# Redesigning a nanobody against a bacterial molybdopterin synthase sulfur carrier subunit

The starting design is a 115-residue nanobody (VHH) set against a largely nonpolar patch on the sulfur carrier subunit of a bacterial molybdopterin synthase.

Target sequence: MSIITVKIPTPLRPLTAGQAEVKIEGATVGEVLRKMDSQFKGFGDRVLDDGQTVKRFINVFVNEDNIRDKKELDTELKNGDTISILPSIAGGKLATKRHKIYKKFL

Starting nanobody: QVQLQESGGGLVQAGGSLRLSCAASGSDVSKNVMTWYRQAPGKQREWVATMVSGNHLLYASSVEGRFTLSRDNAKNTVYLQMNSLKPEDTAVYYCNLLQGFAQYWGQGTQVTVSS

Numbering runs sequentially along each chain, without an antibody scheme. All structures and effects on binding here are computational predictions, not measurements.

The nanobody's CDR1 and CDR2 cover the target's helical Pro14 and Leu15, with CDR2 also reaching target Lys41. Framework Trp47 lies over the target loop at Ala17 and Gly18, while CDR3 meets target Pro11, Leu12, Arg46, Ile58 and Pro87. Each mutant is built on the current lead, initially this design, and compared with it.

## Thr35Glu

Grafting Thr35Glu onto the starting design loosens its predicted grip. Thr35 in CDR1 rests against target Pro14, whereas the mutant cannot be placed reliably. A proline ring offers a carboxylate no partner, so the cost may come from burying a charge. Thr35 stays.

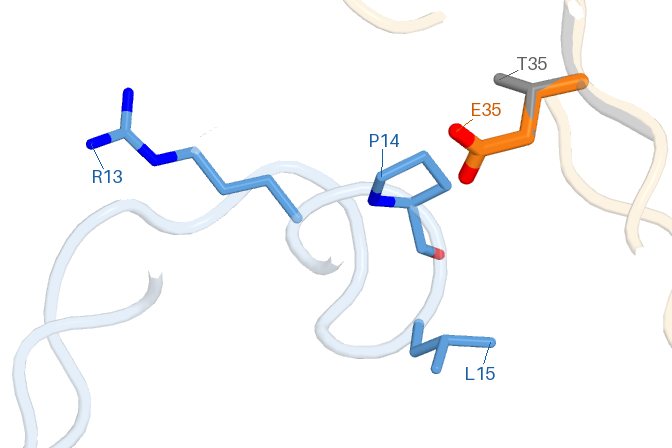
Thr35Glu overlaid on the earlier pose near target Arg13, Pro14 and Leu15, with the old side chain gray, the new one orange and target residues blue. Throughout, dashed lines are the polar contacts of just the one model drawn; the text counts only contacts that most of the models share.

## Gly100Trp

As a result of Gly100Trp, predicted affinity decreases. The backbone of Gly100 in CDR3 hydrogen-bonds to target Arg46, and with tryptophan no dependable binding mode emerges. The indole may crowd this close approach, or the loop may need glycine's flexibility. Gly100 is kept.

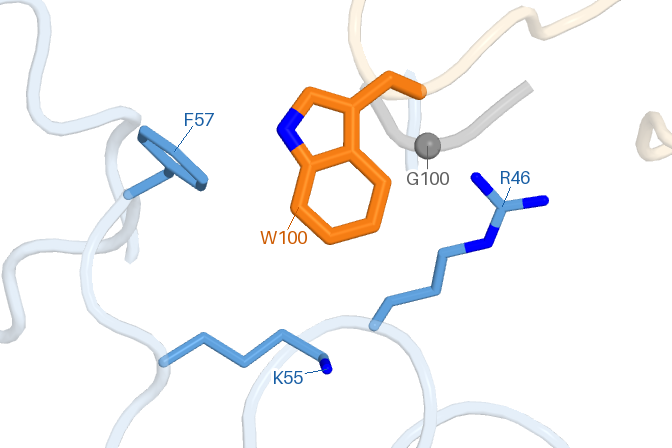
Gly100Trp beside target Arg46, Lys55 and Phe57.

## Phe101Met

With Phe101Met, the design gains computed affinity toward the target. Phe101 in CDR3 touches target Pro11, Leu12, Arg46, Ile58 and Pro87. Methionine gives up Arg46, keeps the rest and adds target Pro9 and Phe57, while the backbone of binder Lys31 picks up a hydrogen bond to Arg46. A flexible nonpolar chain probably follows this hydrophobic surface better than a rigid ring. This mutant becomes the current lead.

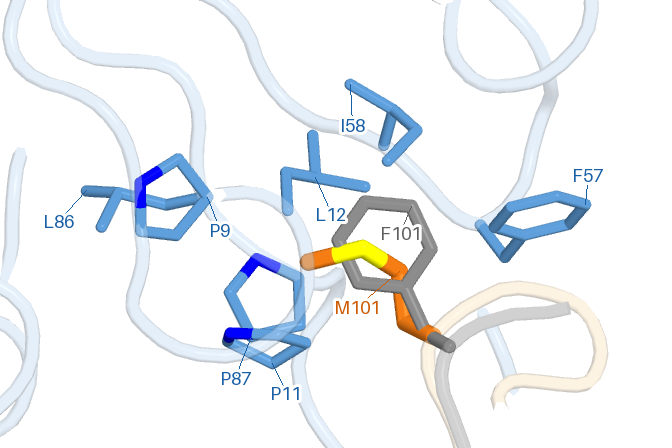
Phe101Met among target Pro9, Pro11, Leu12, Phe57, Ile58, Leu86 and Pro87.

## Leu58Val

Leu58Val leaves predicted binding essentially unchanged. Leu58 in CDR2 reaches target Leu15, but the shorter valine makes no consistent contact. That interaction seems dispensable, perhaps because binder Val33 and Val52 also cover Leu15. With nothing gained, the current lead keeps Leu58.

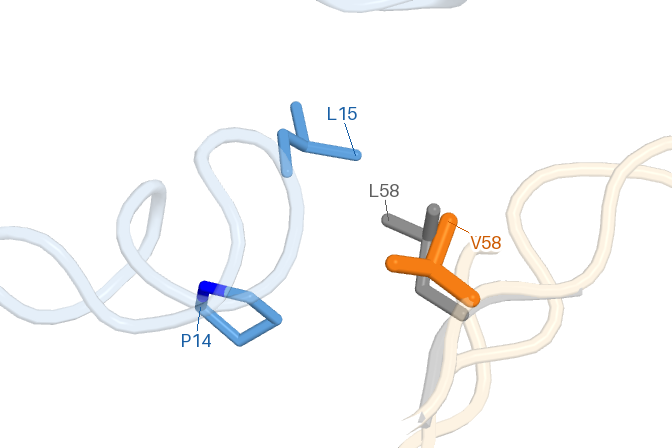
Leu58Val near target Pro14 and Leu15.

## Thr50Ala

The predicted consequence of Thr50Ala is greatly weakened binding. Thr50 in CDR2 sits against target Pro14, and in the starting design it also hydrogen-bonds to that residue's backbone. The mutant's placement is uncertain. Alanine removes both a hydroxyl and a methyl, and either loss could matter, so the replacement is dropped.

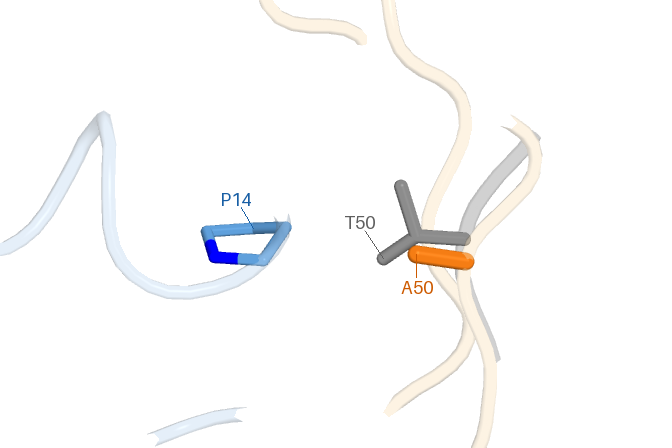
Thr50Ala next to target Pro14.

## His56Tyr/Met101Tyr

Adding His56Tyr/Met101Tyr to the current lead loosens its modelled hold. His56 in CDR2 lies along target Lys41 and Met101 occupies the hydrophobic patch, but the double mutant finds no convincing orientation. A rigid ring with a hydroxyl may suit that patch poorly, although the two effects cannot be separated. Neither replacement is kept.

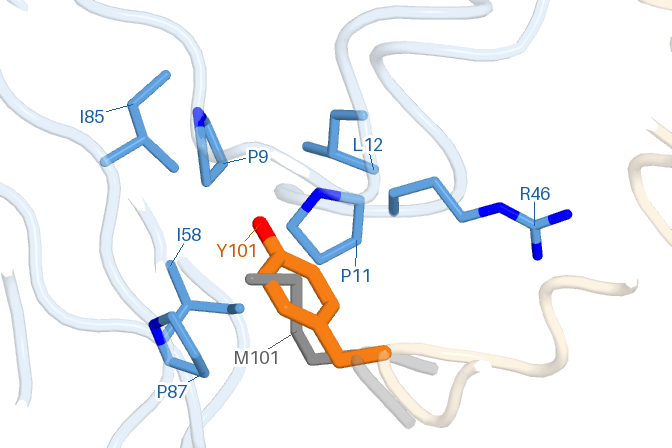
Met101Tyr with target Pro9, Pro11, Leu12, Arg46, Ile58, Ile85 and Pro87.

## Val52Thr/Met101Glu

As a result of Val52Thr/Met101Glu, computed affinity falls sharply. Val52 in CDR2 touches target Leu15, Met101 lies among nonpolar side chains, and the mutant yields no trustworthy complex. Both replacements bring polar groups to greasy surfaces. The charge at 101 looks the more costly, but that is an inference, and both are discarded.

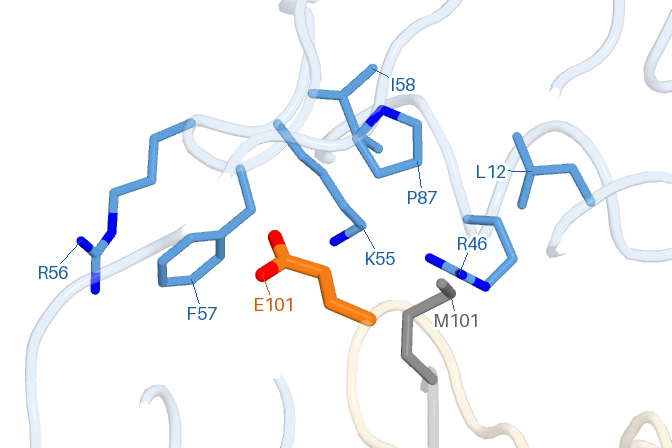
Met101Glu with target Leu12, Arg46, Lys55, Arg56, Phe57, Ile58 and Pro87.

## Leu98Gly

Predicted affinity toward the target is lost with Leu98Gly. Leu98 in CDR3 leans on target Pro11, and without its side chain the nanobody has no well-defined position. Glycine likely leaves the proline less covered and may also make the loop floppier. Leu98 remains.

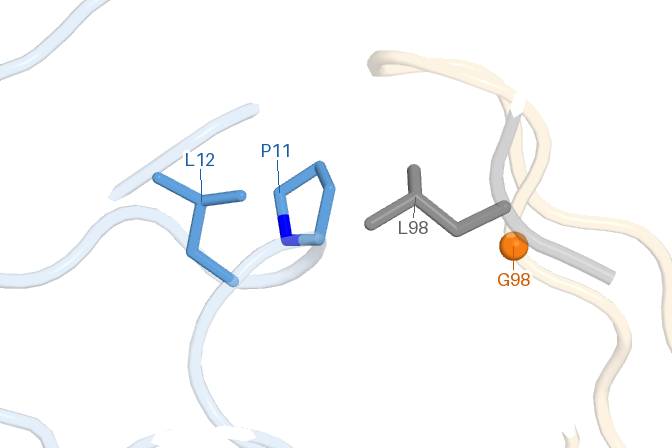
Leu98Gly beside target Pro11 and Leu12.

## Thr50Ser/Gln103Met

Thr50Ser/Gln103Met strengthens predicted binding. Ser50 keeps threonine's contact with target Pro14 and hydrogen-bonds to its backbone. In CDR3, Gln103 touches target Pro11, and methionine extends that contact to target Thr10. Binder Lys31 loses its hydrogen bond to target Arg46.

Serine retains the hydroxyl that alanine lacks, and methionine plausibly suits a proline ring better than an amide does, but neither can be credited alone. Both enter the current lead.

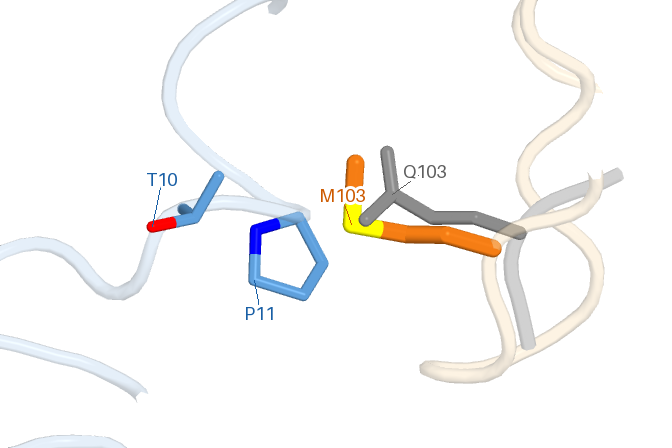
Gln103Met against target Thr10 and Pro11.

## Val33Leu

The expected consequence of Val33Leu is stronger binding. Val33 in CDR1 touches only target Leu15, while leucine spans both Pro14 and Leu15. Framework Trp47 also comes into contact with Pro14. The extra carbon probably fills space over this nonpolar stretch of helix, and Leu33 is carried forward.

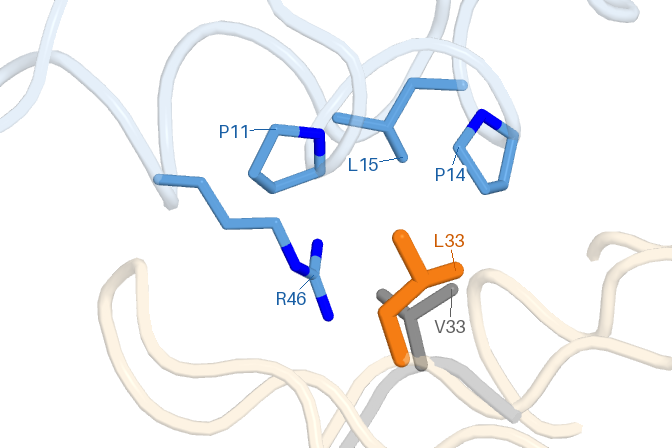
Val33Leu with target Pro11, Pro14, Leu15 and Arg46.

## Ser53Asp

Grafting Ser53Asp onto the current lead improves its predicted grip. Ser53 in CDR2 has no lasting contact, whereas aspartate forms a salt bridge with target Arg46. It also sits near the like charge of target Asp45, and binder Ser50 loses its hydrogen bond and close fit with target Pro14. The salt bridge apparently outweighs both drawbacks, and this mutant takes over as the current lead.

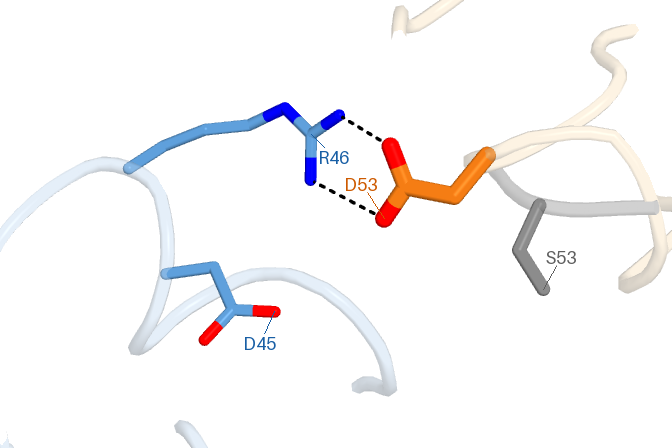
Ser53Asp beside target Asp45 and Arg46.

## Ser50Phe/His56Glu

As a result of Ser50Phe/His56Glu, modelled affinity drops steeply. In the current lead, Ser50 only grazes target Pro14 and His56 rests on target Lys41, while the mutant has no reliable fit. Glutamate could in principle pair with the lysine, but a phenyl ring may be too large for position 50. The cause is unresolved, and neither is retained.

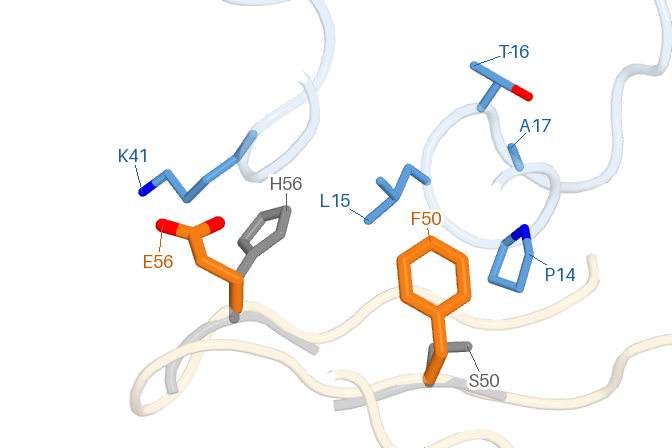
Ser50Phe/His56Glu overlaid on the earlier pose near target Pro14, Leu15, Thr16, Ala17 and Lys41.

## Val52Ile

With Val52Ile, predicted affinity is neither appreciably gained nor lost. Isoleucine keeps valine's contact with target Leu15 and also reaches target Lys41. There seems to be room for another carbon here, but an added contact need not bring a benefit. Val52 stays.

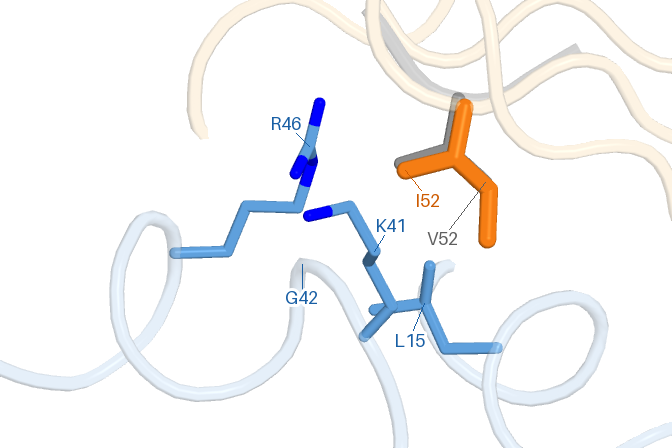
Val52Ile with target Leu15, Lys41, Gly42 and Arg46.

## Asp53Tyr

Asp53Tyr greatly weakens computed binding. The salt bridge to target Arg46 disappears, and tyrosine instead lies against target Gly42 and Asp45, hydrogen-bonding to the latter. Binder Ser50 recovers its contact and hydrogen bond with target Pro14. These gains seem a poor exchange for the charge pair, so Asp53 is retained.

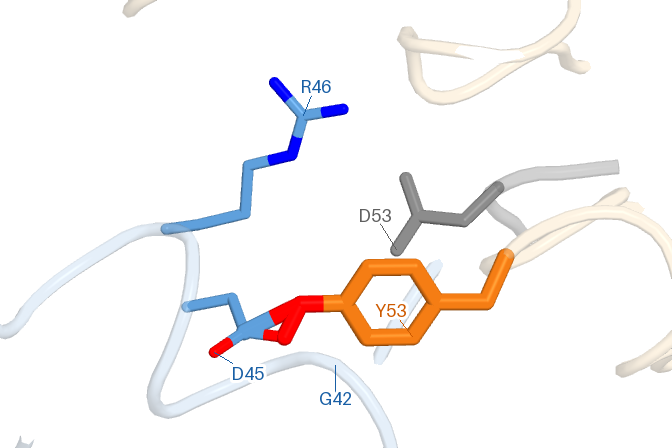
Asp53Tyr near target Gly42, Asp45 and Arg46.

## Leu33Asp/Leu98Arg

The modelled consequence of Leu33Asp/Leu98Arg is much weaker binding. Leu33 covers target Pro14 and Leu15, Leu98 covers target Pro11, and the mutant cannot be positioned with any certainty. Each replacement puts a charge against a nonpolar surface, so either or both could be responsible. Both leucines stay.

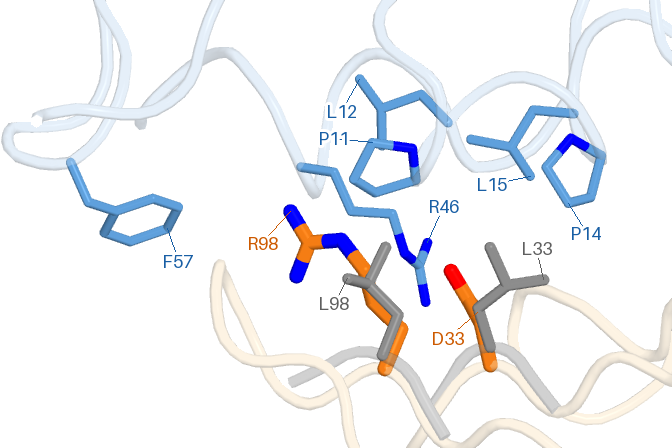
Leu33Asp/Leu98Arg overlaid on the earlier pose near target Pro11, Leu12, Pro14, Leu15, Arg46 and Phe57.

## Leu33Phe/Val52Ile

Introducing Leu33Phe/Val52Ile severely loosens the current lead's predicted grip. Leu33 and Val52 both meet target Leu15, and the mutant settles into no credible arrangement. Since Val52Ile alone is about neutral, suspicion falls on the phenylalanine, which may overfill the space by itself or together with isoleucine. The pair is dropped.

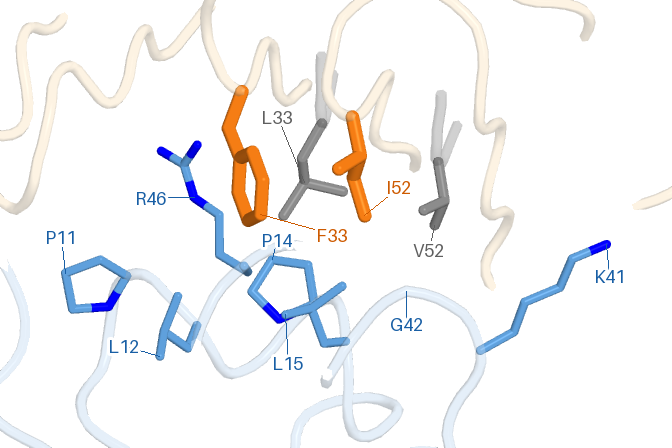
Leu33Phe/Val52Ile with target Pro11, Leu12, Pro14, Leu15, Lys41, Gly42 and Arg46.

## Asp53Trp

As a result of Asp53Trp, expected affinity decreases markedly. Aspartate pairs with target Arg46, while tryptophan finds no stable partner on the target. Even relief from the nearby charge of target Asp45 does not appear to cover the loss. The current lead is unchanged.

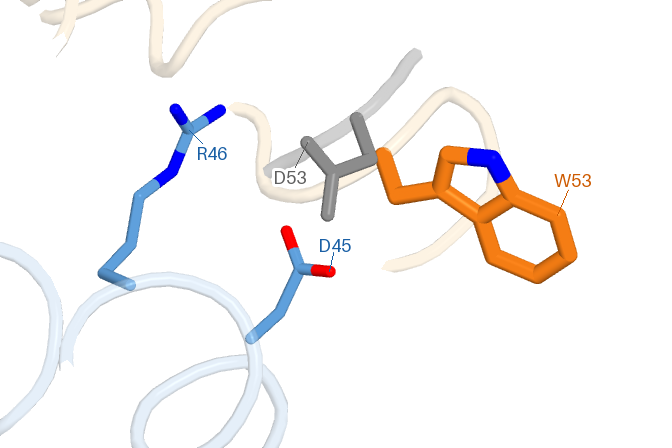
Asp53Trp near target Asp45 and Arg46.

## Thr35Trp

Thr35Trp costs the design predicted affinity toward the target. Tryptophan touches target Pro14 just as threonine does, and binder Ser50 regains its contact and hydrogen bond there. The contacts do not explain the decline, though the bulky ring may strain its surroundings. Thr35 is kept.

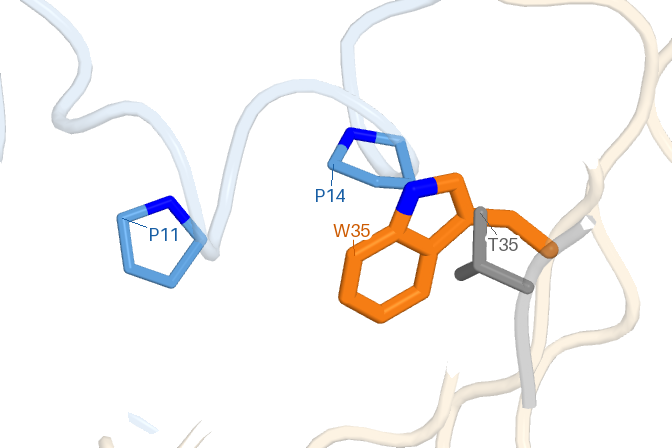
Thr35Trp beside target Pro11 and Pro14.

## Asp53Met

Asp53Met weakens predicted binding by a wide margin. Methionine trades the salt bridge to target Arg46 for contacts with target Lys41, Gly42 and Asp45, and binder Ser50 again hydrogen-bonds to target Pro14. Because a flexible chain fares as poorly as the aromatics, the missing negative charge is the likeliest shared cause. Asp53 stays.

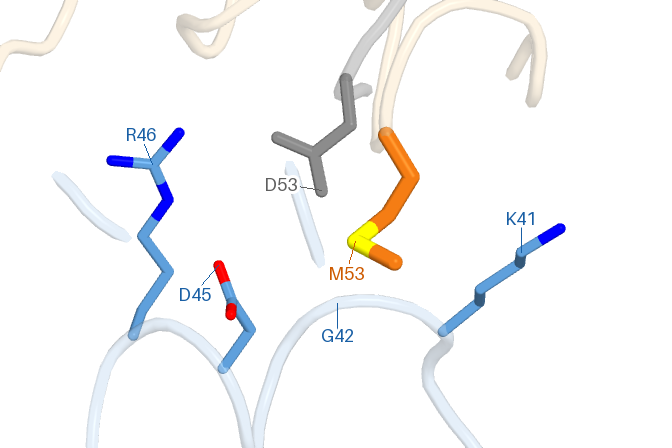
Asp53Met with target Lys41, Gly42, Asp45 and Arg46.

## The resulting design

The best design overall carries Val33Leu/Thr50Ser/Ser53Asp/Phe101Met/Gln103Met. It is predicted to bind far better than the starting nanobody, and its interface is modelled with confidence.

Final sequence: QVQLQESGGGLVQAGGSLRLSCAASGSDVSKNLMTWYRQAPGKQREWVASMVDGNHLLYASSVEGRFTLSRDNAKNTVYLQMNSLKPEDTAVYYCNLLQGMAMYWGQGTQVTVSS

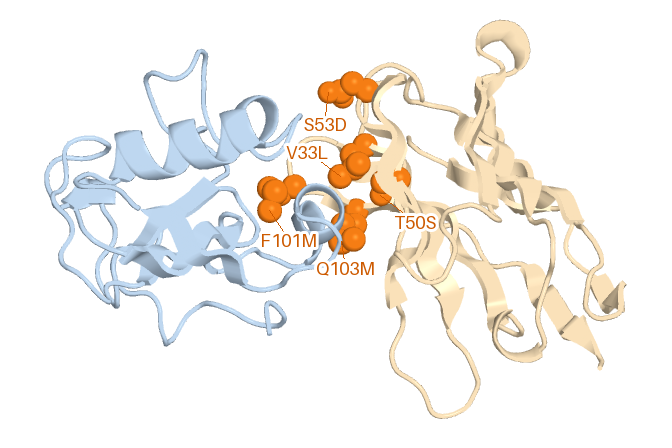
The final complex, with the target pale blue, the binder pale orange and side chains that differ from the start shown as orange spheres.

## What this target wants from a binder

The predictions favor nonpolar side chains of moderate size over the target's hydrophobic face. Met101 covers target Pro9, Pro11, Leu12, Phe57, Ile58 and Pro87, with binder Leu98 and Met103 also meeting Pro11. Leu33 spans target Pro14 and Leu15, supported by binder Thr35 and Trp47 at the proline and by valine or isoleucine at binder position 52 on the leucine.

At the charged edge they favor aspartate at binder position 53, paired with target Arg46 despite the neighboring Asp45. They also favor glycine at binder position 100 and a small hydroxyl-bearing residue at 50, although its hydrogen bond appears expendable. Binder His56 remains against target Lys41 but is never varied alone, and position 58 tolerates shortening to valine.

The predictions argue against charges on the nonpolar face, stripping the side chains at binder positions 50 or 98, and tryptophan at 35 or 100. Aromatics at 33 and 50 also look risky, on evidence from double mutants only. Extra contacts from a larger neutral residue at 53 do not make up for losing the salt bridge.